Refining an antibody Fv against a 4Fe-4S binding protein

The target is a 4Fe-4S binding protein from a Bacillota bacterium, possibly a single domain of it.

Target sequence: MTEDIQEMTRETEAGDWRLRKDLCKGCGLCIEVCESGALEFSSELGPYGSYVVQPSEADCTGCGQCADICPDGAITLS

Starting design: VH: DVQLQESGPGLVKPSQSLSLTCSVTGYSITKGRAWNWIRQFPGNKLEWMGYIWYDGDVSYNPSLKNRVSITRDTSKNQFFLKLNSVTAEDTARYYCTRRATSEGYWGQGTLVTVSA VL: DIVMTQSQKFMSTSVGDRVSITCKASQNLFRQVAWYQQKPGQSPKLLIYSASNRGTGVPDRFTGSGSGTDFTLTINNMKSEDLADYFCQQNLMVWKTFGAGTKLELK

Predicted starting complex, target first:
């Protein structure tokens, strides 16, 4: 009911950032490209047995590299 | 300038459906962002009802339990709220909003009263 | 549901004061909190997004701080036009939730 937490969102100057957790395979490429350190691994295992990514407490600049690099289409910025 | 304007009936009978239109100017609802319905009850409590994304994807407040649907007409740059099986507890001011960024856009809100 | 708690429903203040309004979340939100101002008869107006970023046209006497579960909106040099209701909102989850609001009043 209140557990539809398949998505996380962030507001940025460049638009609305969205993560689909059910698509995330935990490869970590988005974390590597994020220069501000605004992404990290969570302690939550996704449907593929890997830890899904999540926002960190660092502020996102809205650069969009994480959305561009995600091979699974799990991240959008729009 | 982006502007949002709510329209629809101000009085609805119990057990019927509430239907509202949000007309958007200055930004295409298919270009980007998420397009929300939020209501404010007597006593000022705010409740998010759902949104429709620029690509047509929808999400709803689970507490509304499939009573709510949000649709759009992209040719008119409008999106819609339908709330089924209303009761007096659905009496509120209904706002359409664009998902917040550095600029939060809200309509003026429209009062809907549910009364026999 | 993520519960957003504003423990003070009313706050009495004076022009020129520094006022701090708090909001506590039932779970970690990272930075995904917004603050809204609502004056009587008006729609809510965005003040702060992502915990600390001011919205367009918002005076710099409004500042947001905090992360995780504890968030604060601070008004430096309180002005009479700042008498309003203030709401926090979480923006992390698909379904958004608001605090119950804090009303600023003159002493």
């Amino acid at each position: 009911m209140t557990e539809d937490i398949q998505e996380m969102t962030r507001e940025t100057e460049a638009g609305d950032w969205r993560l689909r957790k059910d698509l995330c395979k935990g490869c970590g490429l988005c974390i590597e490209v994020c220069e501000s350190g605004a992404l990290e691994f969570s302690s939550e295992l996704g449907p593929y047995g890997s830890y899904v990514v999540q926002p960190s407490e660092a502020d996102c600049t809205g650069c969009g590299q994480c959305a561009d690099i995600c091979p699974d289409g799990a991240i959008t910025l729009s | 300038d982006v502007q949002l304007q709510e329209s629809g009936p101000g009085l609805v009978k119990p057990s019927q459906s509430l239907s509202l239109t949000c007309s958007v100017t200055g930004y295409s609802i298919t270009k980007g962002r998420a397009w929300n319905w939020i209501r404010q009850f007597p006593g000022n409590k705010l409740e998010w009802m759902g949104y429709i994304w620029y690509d047509g994807d929808v999400s709803y407040n689970p507490s509304l339990k499939n009573r709510v649907s949000i649709t759009r007409d992209t040719s008119k740059n409008q999106f819609f709220l339908k709330l089924n099986s209303v009761t007096a507890e659905d009496t509120a001011r209904y706002y359409c909003t664009r998902r917040a960024t550095s600029e939060g856009y809200w309509g003026q809100g429209t009062l809907v009263t549910v009364s026999a | 549901d993520i519960v957003m708690t504003q423990s003070q429903k009313f706050m009495s203040t004076s022009v020129g004061d520094r006022v701090s309004i708090t909001c506590k979340a039932s779970q970690n939100l990272f930075r995904q909190v917004a603050w809204y101002q609502q004056k009587p008869g008006q729609s809510p107006k965005l003040l702060i997004y992502s915990a600390s970023n001011r919205g367009t046209g918002v005076p710099d006497r409004f500042t947001g701080s905090g992360s995780g579960t504890d968030f604060t909106l601070t008004i430096n040099n309180m002005k009479s036009e700042d008498l309003a209701d203030y709401f926090c909102q979480q923006n992390l989850m698909v379904w958004k939730t608001f605090g119950a609001g804090t009303k600023l009043e003159l002493k």

All structures and effects on binding here are a model's predictions, not measurements. Binder residues carry HC (heavy chain) or LC (light chain), and unlabelled residues belong to the target. Numbering runs sequentially along each chain.

The starting Fv lays CDR-L3 along the target strand around Thr9, with a backbone-to-backbone hydrogen bond from LC Leu92. LC Phe30 rests on Gln54, Pro55 and Ser56, while LC Arg31 forms a salt bridge with Asp59. HC Trp53 lies against Asp16 and Arg18, HC Asp55 and HC Asp57 pair with Arg18, and HC Arg99 pairs with Asp16. Each mutant is built on and compared with the incumbent, the best design so far.

1. Is HC Arg33Met/Tyr54His predicted to be harmful or helpful? Result: very harmful, apparently. HC Arg33 only grazes Ala14, Gly15, Asp16 and Ser78, and HC Tyr54 leans on Ser78. The mutant cannot be placed reliably on the target. Losing a positive charge near Asp16 or shrinking the aromatic ring could matter, but the effects cannot be separated.

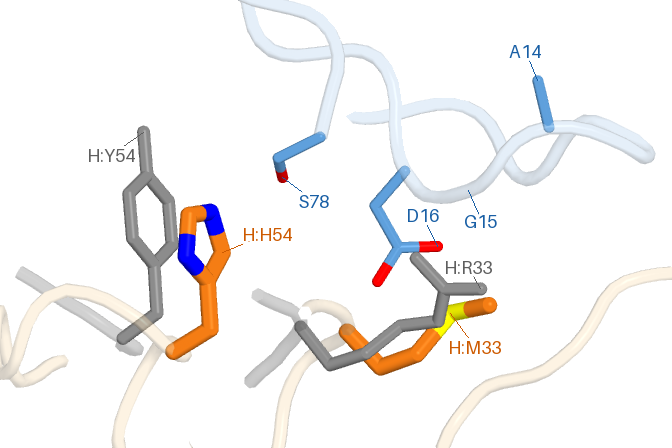
HC Arg33Met/Tyr54His near Ala14, Gly15, Asp16 and Ser78, with old side chains gray, new ones orange and target residues blue. Dashes in these pictures mark polar contacts in a single prediction; a bond that most other predictions lack is treated as absent in the text.

2. Which way does predicted affinity move with HC Trp53Asp/Ala100Leu? Result: sharply downward. HC Trp53 covers Asp16 and Arg18, whereas HC Ala100 just brushes Glu11 and Asp16. No dependable pose emerges. Aspartate gives up a broad ring and brings negative charge toward Asp16, a plausible cost, though the bulkier leucine may contribute.

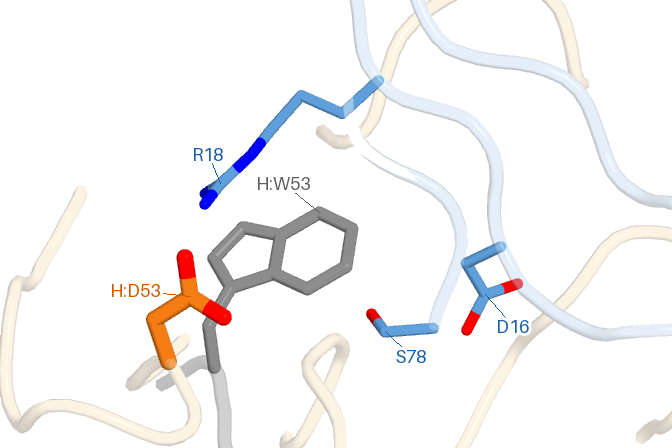
HC Trp53Asp, laid onto the earlier design's pose, with Asp16, Arg18 and Ser78.

3. What is the call on HC Asp57Glu with LC Tyr49Lys: keep, cut or indifferent? Result: cut; modelled binding worsens greatly. HC Asp57 bridges to Arg18 but sits near the like-charged Glu7, a conflict glutamate would retain. LC Tyr49 lightly touches Glu11 and Glu13, where lysine might seem welcome. The mutant's placement is uncertain, and the old contacts offer no clear explanation.

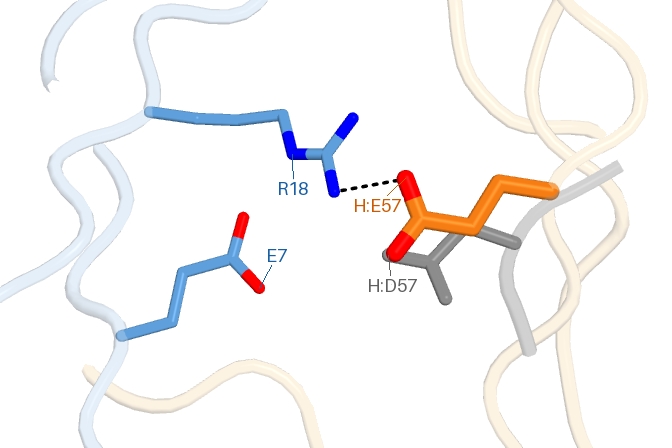
HC Asp57Glu with Glu7 and Arg18.

4. Is LC Phe30Leu/Arg31Ser/Ser50Thr expected to be better, worse or a tie? Result: far worse. The replacements remove the ring on Gln54 through Ser56, take away the salt bridge to Asp59, and add a methyl group where LC Ser50 bonds to the Glu11 backbone. With several contacts disturbed and no trustworthy pose, no single replacement can be blamed.

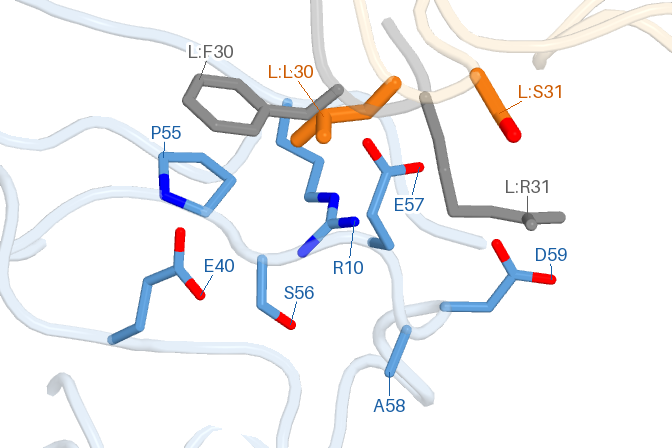
LC Phe30Leu/Arg31Ser with Arg10, Glu40 and Pro55 through Asp59.

5. If we introduce HC Arg33Gly/Thr101Leu with LC Arg31Lys, does predicted binding go down? Result: yes, steeply. Both heavy-chain residues have only glancing contacts, but LC Arg31 lies along Glu57, Ala58 and Asp59. Lysine keeps the charge without arginine's flat, hydrogen-bonding guanidinium group. That may matter, although the model settles on no arrangement in which to check it.

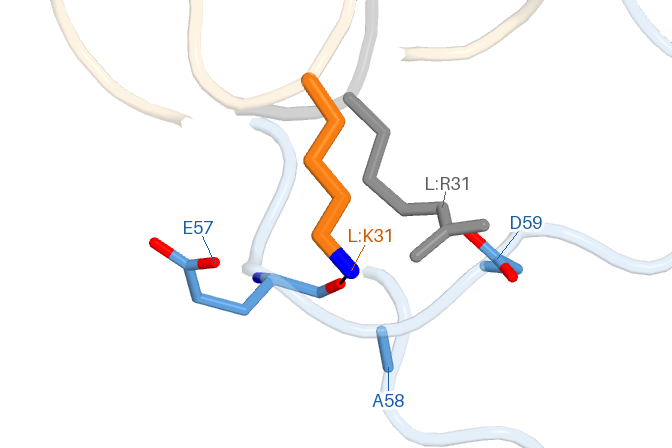
LC Arg31Lys with Glu57, Ala58 and Asp59.

6. Does LC Gln32Trp/Leu92Tyr raise, lower or preserve computed binding? Result: it lowers it greatly. LC Gln32 sits against Arg10, and LC Leu92 touches Met8 while pairing its backbone with Thr9. The mutant has no convincing docked position. Large aromatic side chains may crowd this closely fitted stretch.

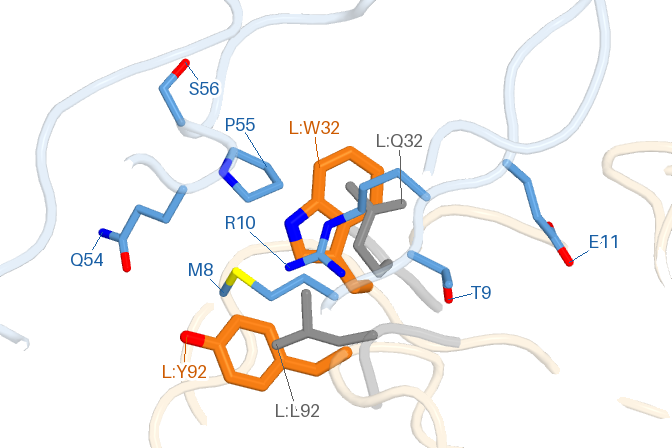
LC Gln32Trp/Leu92Tyr with Met8 through Glu11 and Gln54 through Ser56.

7. Should we expect HC Asp57Ser/Ala100Gly with LC Val94Ser to harm or help? Result: it helps, apparently. HC Ser57 trades the salt bridge to Arg18 for a hydrogen bond and removes the like charge beside Glu7. HC Gly100 has no steady contact, and LC Ser94 rests on Glu7 as valine did. Elsewhere, HC Trp53 gains a hydrogen bond to Glu7, the HC Arg33 backbone bonds to Ser78, and LC Tyr49 settles against Glu11. Relief of repulsion is a reasonable explanation, though it is not isolated. All three replacements carry forward into the new incumbent.

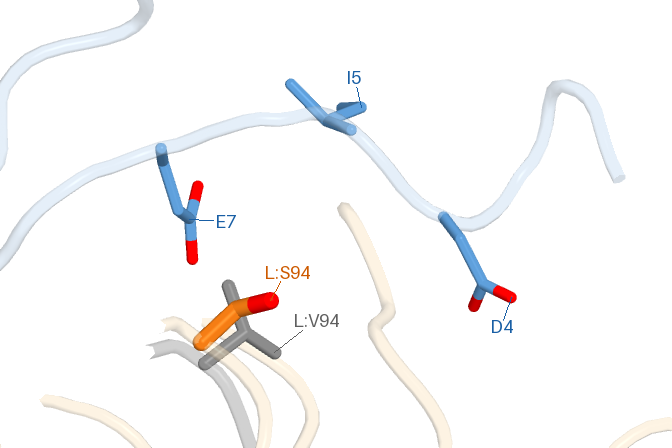
LC Val94Ser with Asp4, Ile5 and Glu7.

8. Where does modelled affinity go with HC Gly100Ala and LC Phe30Met? Result: essentially nowhere. Restoring HC Ala100 brings back faint contacts with Glu11 and Asp16, and HC Thr101 now meets Gly15. LC Met30 covers Gln54 through Glu57 just as phenylalanine does, suggesting that this patch does not require a ring. The incumbent stays.

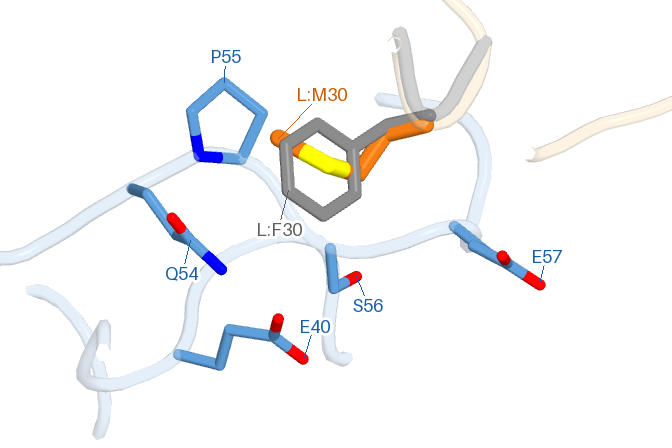
LC Phe30Met with Glu40 and Gln54 through Glu57.

9. Keep, cut or indifferent: how does HC Val58Leu with LC Ser50Gly fare? Result: indifferent; predicted binding is about flat. HC Leu58 just reaches Thr2 and Glu3, where valine has no steady contact. LC Gly50 loses the hydrogen bond to the Glu11 backbone. HC Thr101 gains contact with Gly15, while HC Arg33 stops packing against Ser78. The lost bond seems dispensable or compensated, and neither replacement is kept.

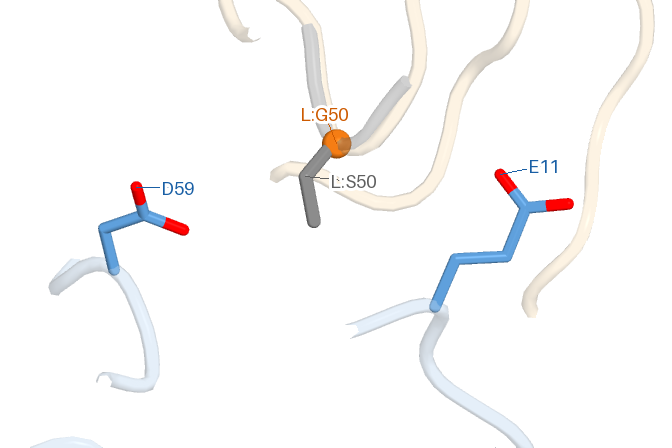
LC Ser50Gly with Glu11 and Asp59.

10. Which tag does the prediction give HC Thr101Val with LC Asn91Thr/Ser94Arg: better, worse or tie? Result: worse. The Fv adopts a different pose. HC position 101 moves from Thr12 to Asp59 and Thr61. LC position 91 leaves Thr9 and Glu11 and only skims Leu39 and Glu40. LC Arg94, away from Glu7, lies against Glu40 and bonds to the Phe41 backbone and Ser43. These contacts apparently do not make up for leaving the original strand.

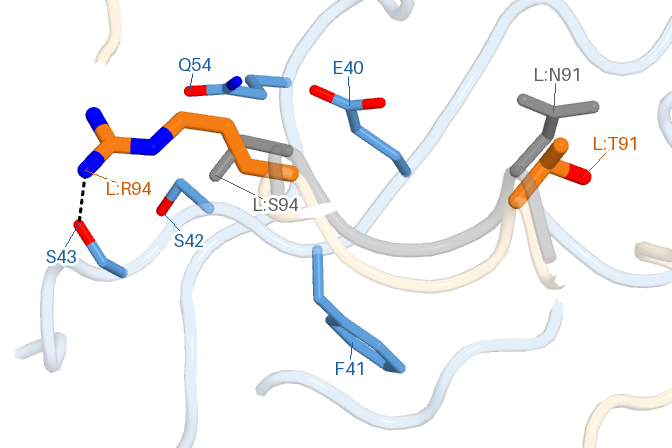
LC Asn91Thr/Ser94Arg, with the old binder laid onto the new pose, near Glu40 through Ser43 and Gln54.

11. Does expected binding fall if we introduce HC Ser102Asn with LC Phe30Leu/Asn91Asp? Result: yes, a long way. HC Ser102 has no lasting target contact, but LC Asn91 lies against Glu11, which could repel aspartate. Branched leucine may also fit Gln54 through Glu57 less well than phenylalanine or methionine. The pose is too uncertain to confirm either idea.

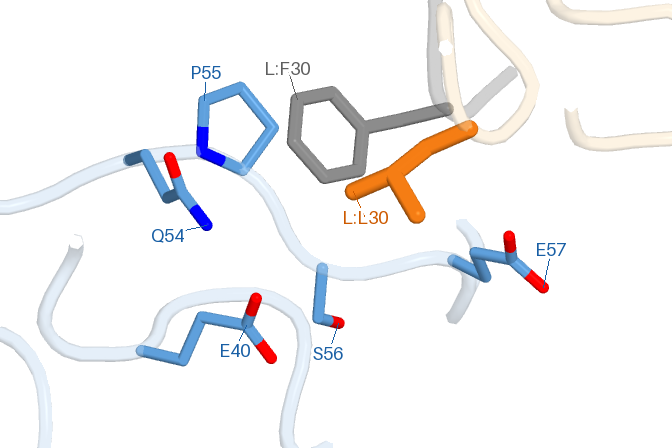
LC Phe30Leu, laid onto the earlier design's pose, with Glu40 and Gln54 through Glu57.

12. Is HC Gly32Glu with LC Arg31Lys/Tyr49Phe predicted to raise, lower or preserve binding? Result: it lowers it drastically. HC Gly32 grazes Ser78, perhaps leaving little room for glutamate, and LC Tyr49 loses its hydroxyl beside Glu11 and Thr12. Lysine again replaces the arginine at Asp59, and again no reliable complex appears. The recurrence is suggestive, but lysine is never tried alone.

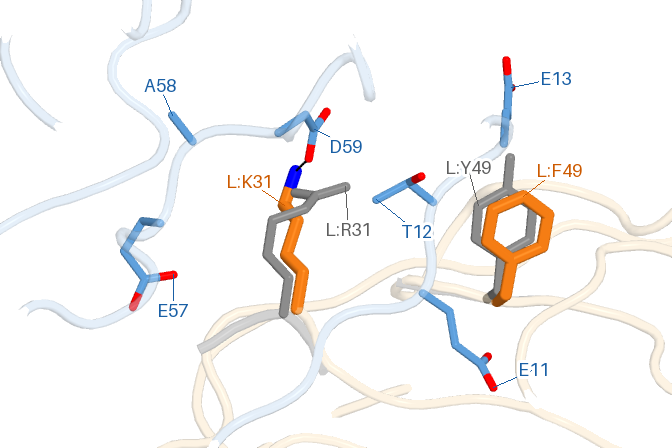
LC Arg31Lys/Tyr49Phe with Glu11 through Glu13 and Glu57 through Asp59.

13. Is HC Trp53Leu with LC Arg31Ala/Met93Lys helpful or harmful in the model? Result: strongly harmful, apparently. HC Trp53 bonds to Glu7 and spans Thr9, Asp16 and Arg18, but leucine has neither its donor nor its area. Alanine cannot bridge to Asp59, and lysine adds positive charge where LC Met93 brushes Glu7, Thr9 and Lys21. Any of these could explain why no credible pose remains.

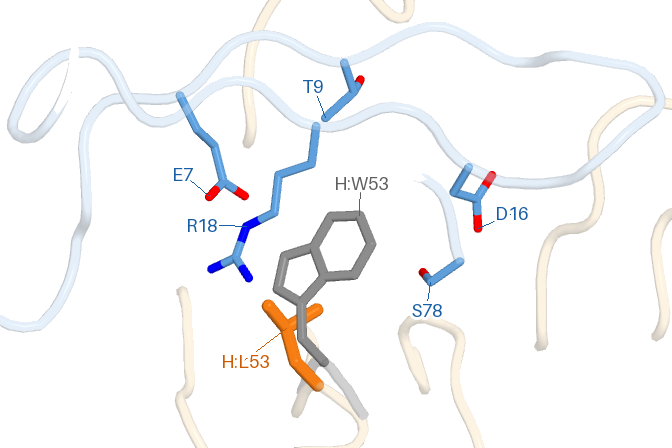
HC Trp53Leu, laid onto the earlier design's pose, with Glu7, Thr9, Asp16, Arg18 and Ser78.

14. In which direction does LC Phe30Met/Ser94Asn move predicted affinity? Result: upward. LC Met30 preserves the packing on Gln54 through Glu57. Where serine simply rests on Glu7, LC Asn94 also hydrogen-bonds to its backbone, including main chain to main chain. LC Met93 gains contact with Met8 and LC Trp95 with Gln6, and the HC Ala34 backbone bonds to Asp16, while LC Tyr49 leaves Thr12. Since methionine also appears in the tied mutant 8, asparagine is the likelier contributor, though it is not tested alone. Both replacements enter the incumbent.

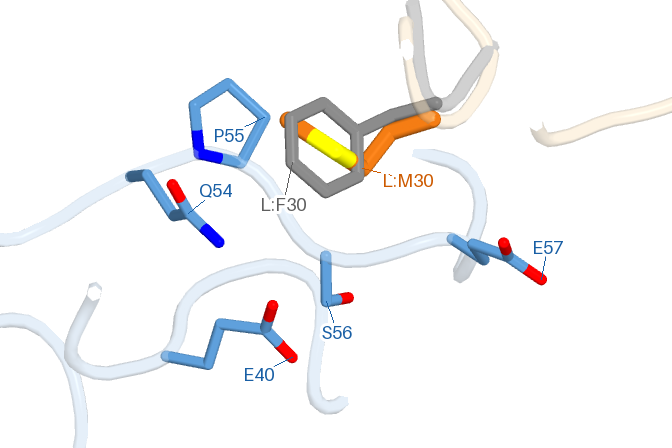
LC Phe30Met with Glu40 and Gln54 through Glu57.

15. Would you keep, cut or shrug at HC Arg99Tyr with LC Asn53Ile? Result: cut; computed binding is far poorer. In the incumbent, HC Arg99 forms a salt bridge with Glu11 and LC Asn53 hydrogen-bonds to Asp59. Tyrosine lacks the charge and isoleucine the polar group, so both carboxylates presumably lose a partner. The model cannot place this mutant with any assurance.

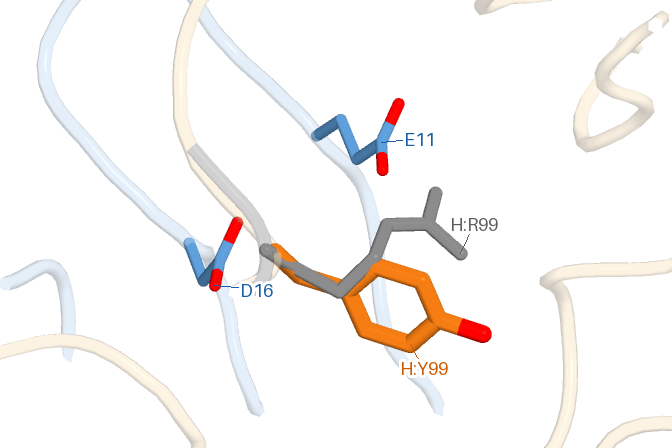
HC Arg99Tyr with Glu11 and Asp16.

The best design overall is mutant 14, which differs from the start by HC Asp57Ser/Ala100Gly and LC Phe30Met/Val94Asn. Its predicted binding is far better than the starting design's, and its interface is modelled with confidence.

Final design: VH: DVQLQESGPGLVKPSQSLSLTCSVTGYSITKGRAWNWIRQFPGNKLEWMGYIWYDGSVSYNPSLKNRVSITRDTSKNQFFLKLNSVTAEDTARYYCTRRGTSEGYWGQGTLVTVSA VL: DIVMTQSQKFMSTSVGDRVSITCKASQNLMRQVAWYQQKPGQSPKLLIYSASNRGTGVPDRFTGSGSGTDFTLTINNMKSEDLADYFCQQNLMNWKTFGAGTKLELK

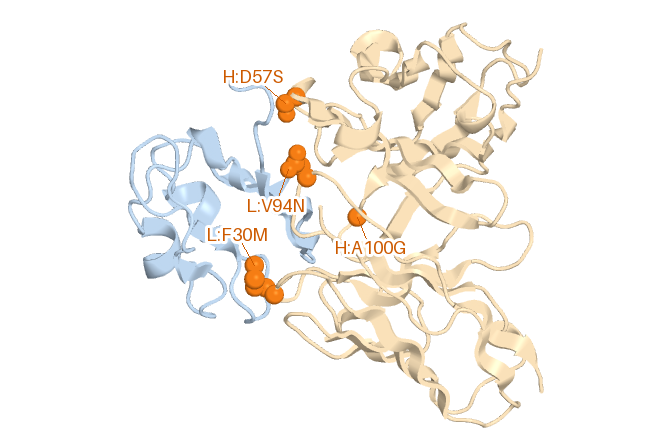
The whole final complex, with the target pale blue, the binder pale orange and side chains that differ from the start as orange spheres.

What does this target want? Every mutant combines replacements, so preferences at single positions remain inferences. The predictions favor a CDR-L3 that pairs its backbone with Glu7 and Thr9, through LC Asn91, LC Leu92 and LC Asn94. They favor charged or hydrogen-bonding partners for the acidic surface: LC Arg31 and LC Asn53 at Asp59, and HC Arg99 at Glu11. Around Arg18, they favor the broad ring of HC Trp53, the charge of HC Asp55 and a small neutral residue at HC position 57, close to Glu7. The Gln54 to Glu57 patch accepts methionine or phenylalanine at LC position 30.

The predictions argue against acidic side chains near Glu7, Glu11 or Asp16, bulky aromatics at LC positions 32 and 92 together, and leucine at LC position 30. They also discourage replacing HC Trp53 or either of HC Arg33 and LC Arg31, even with lysine in the latter case.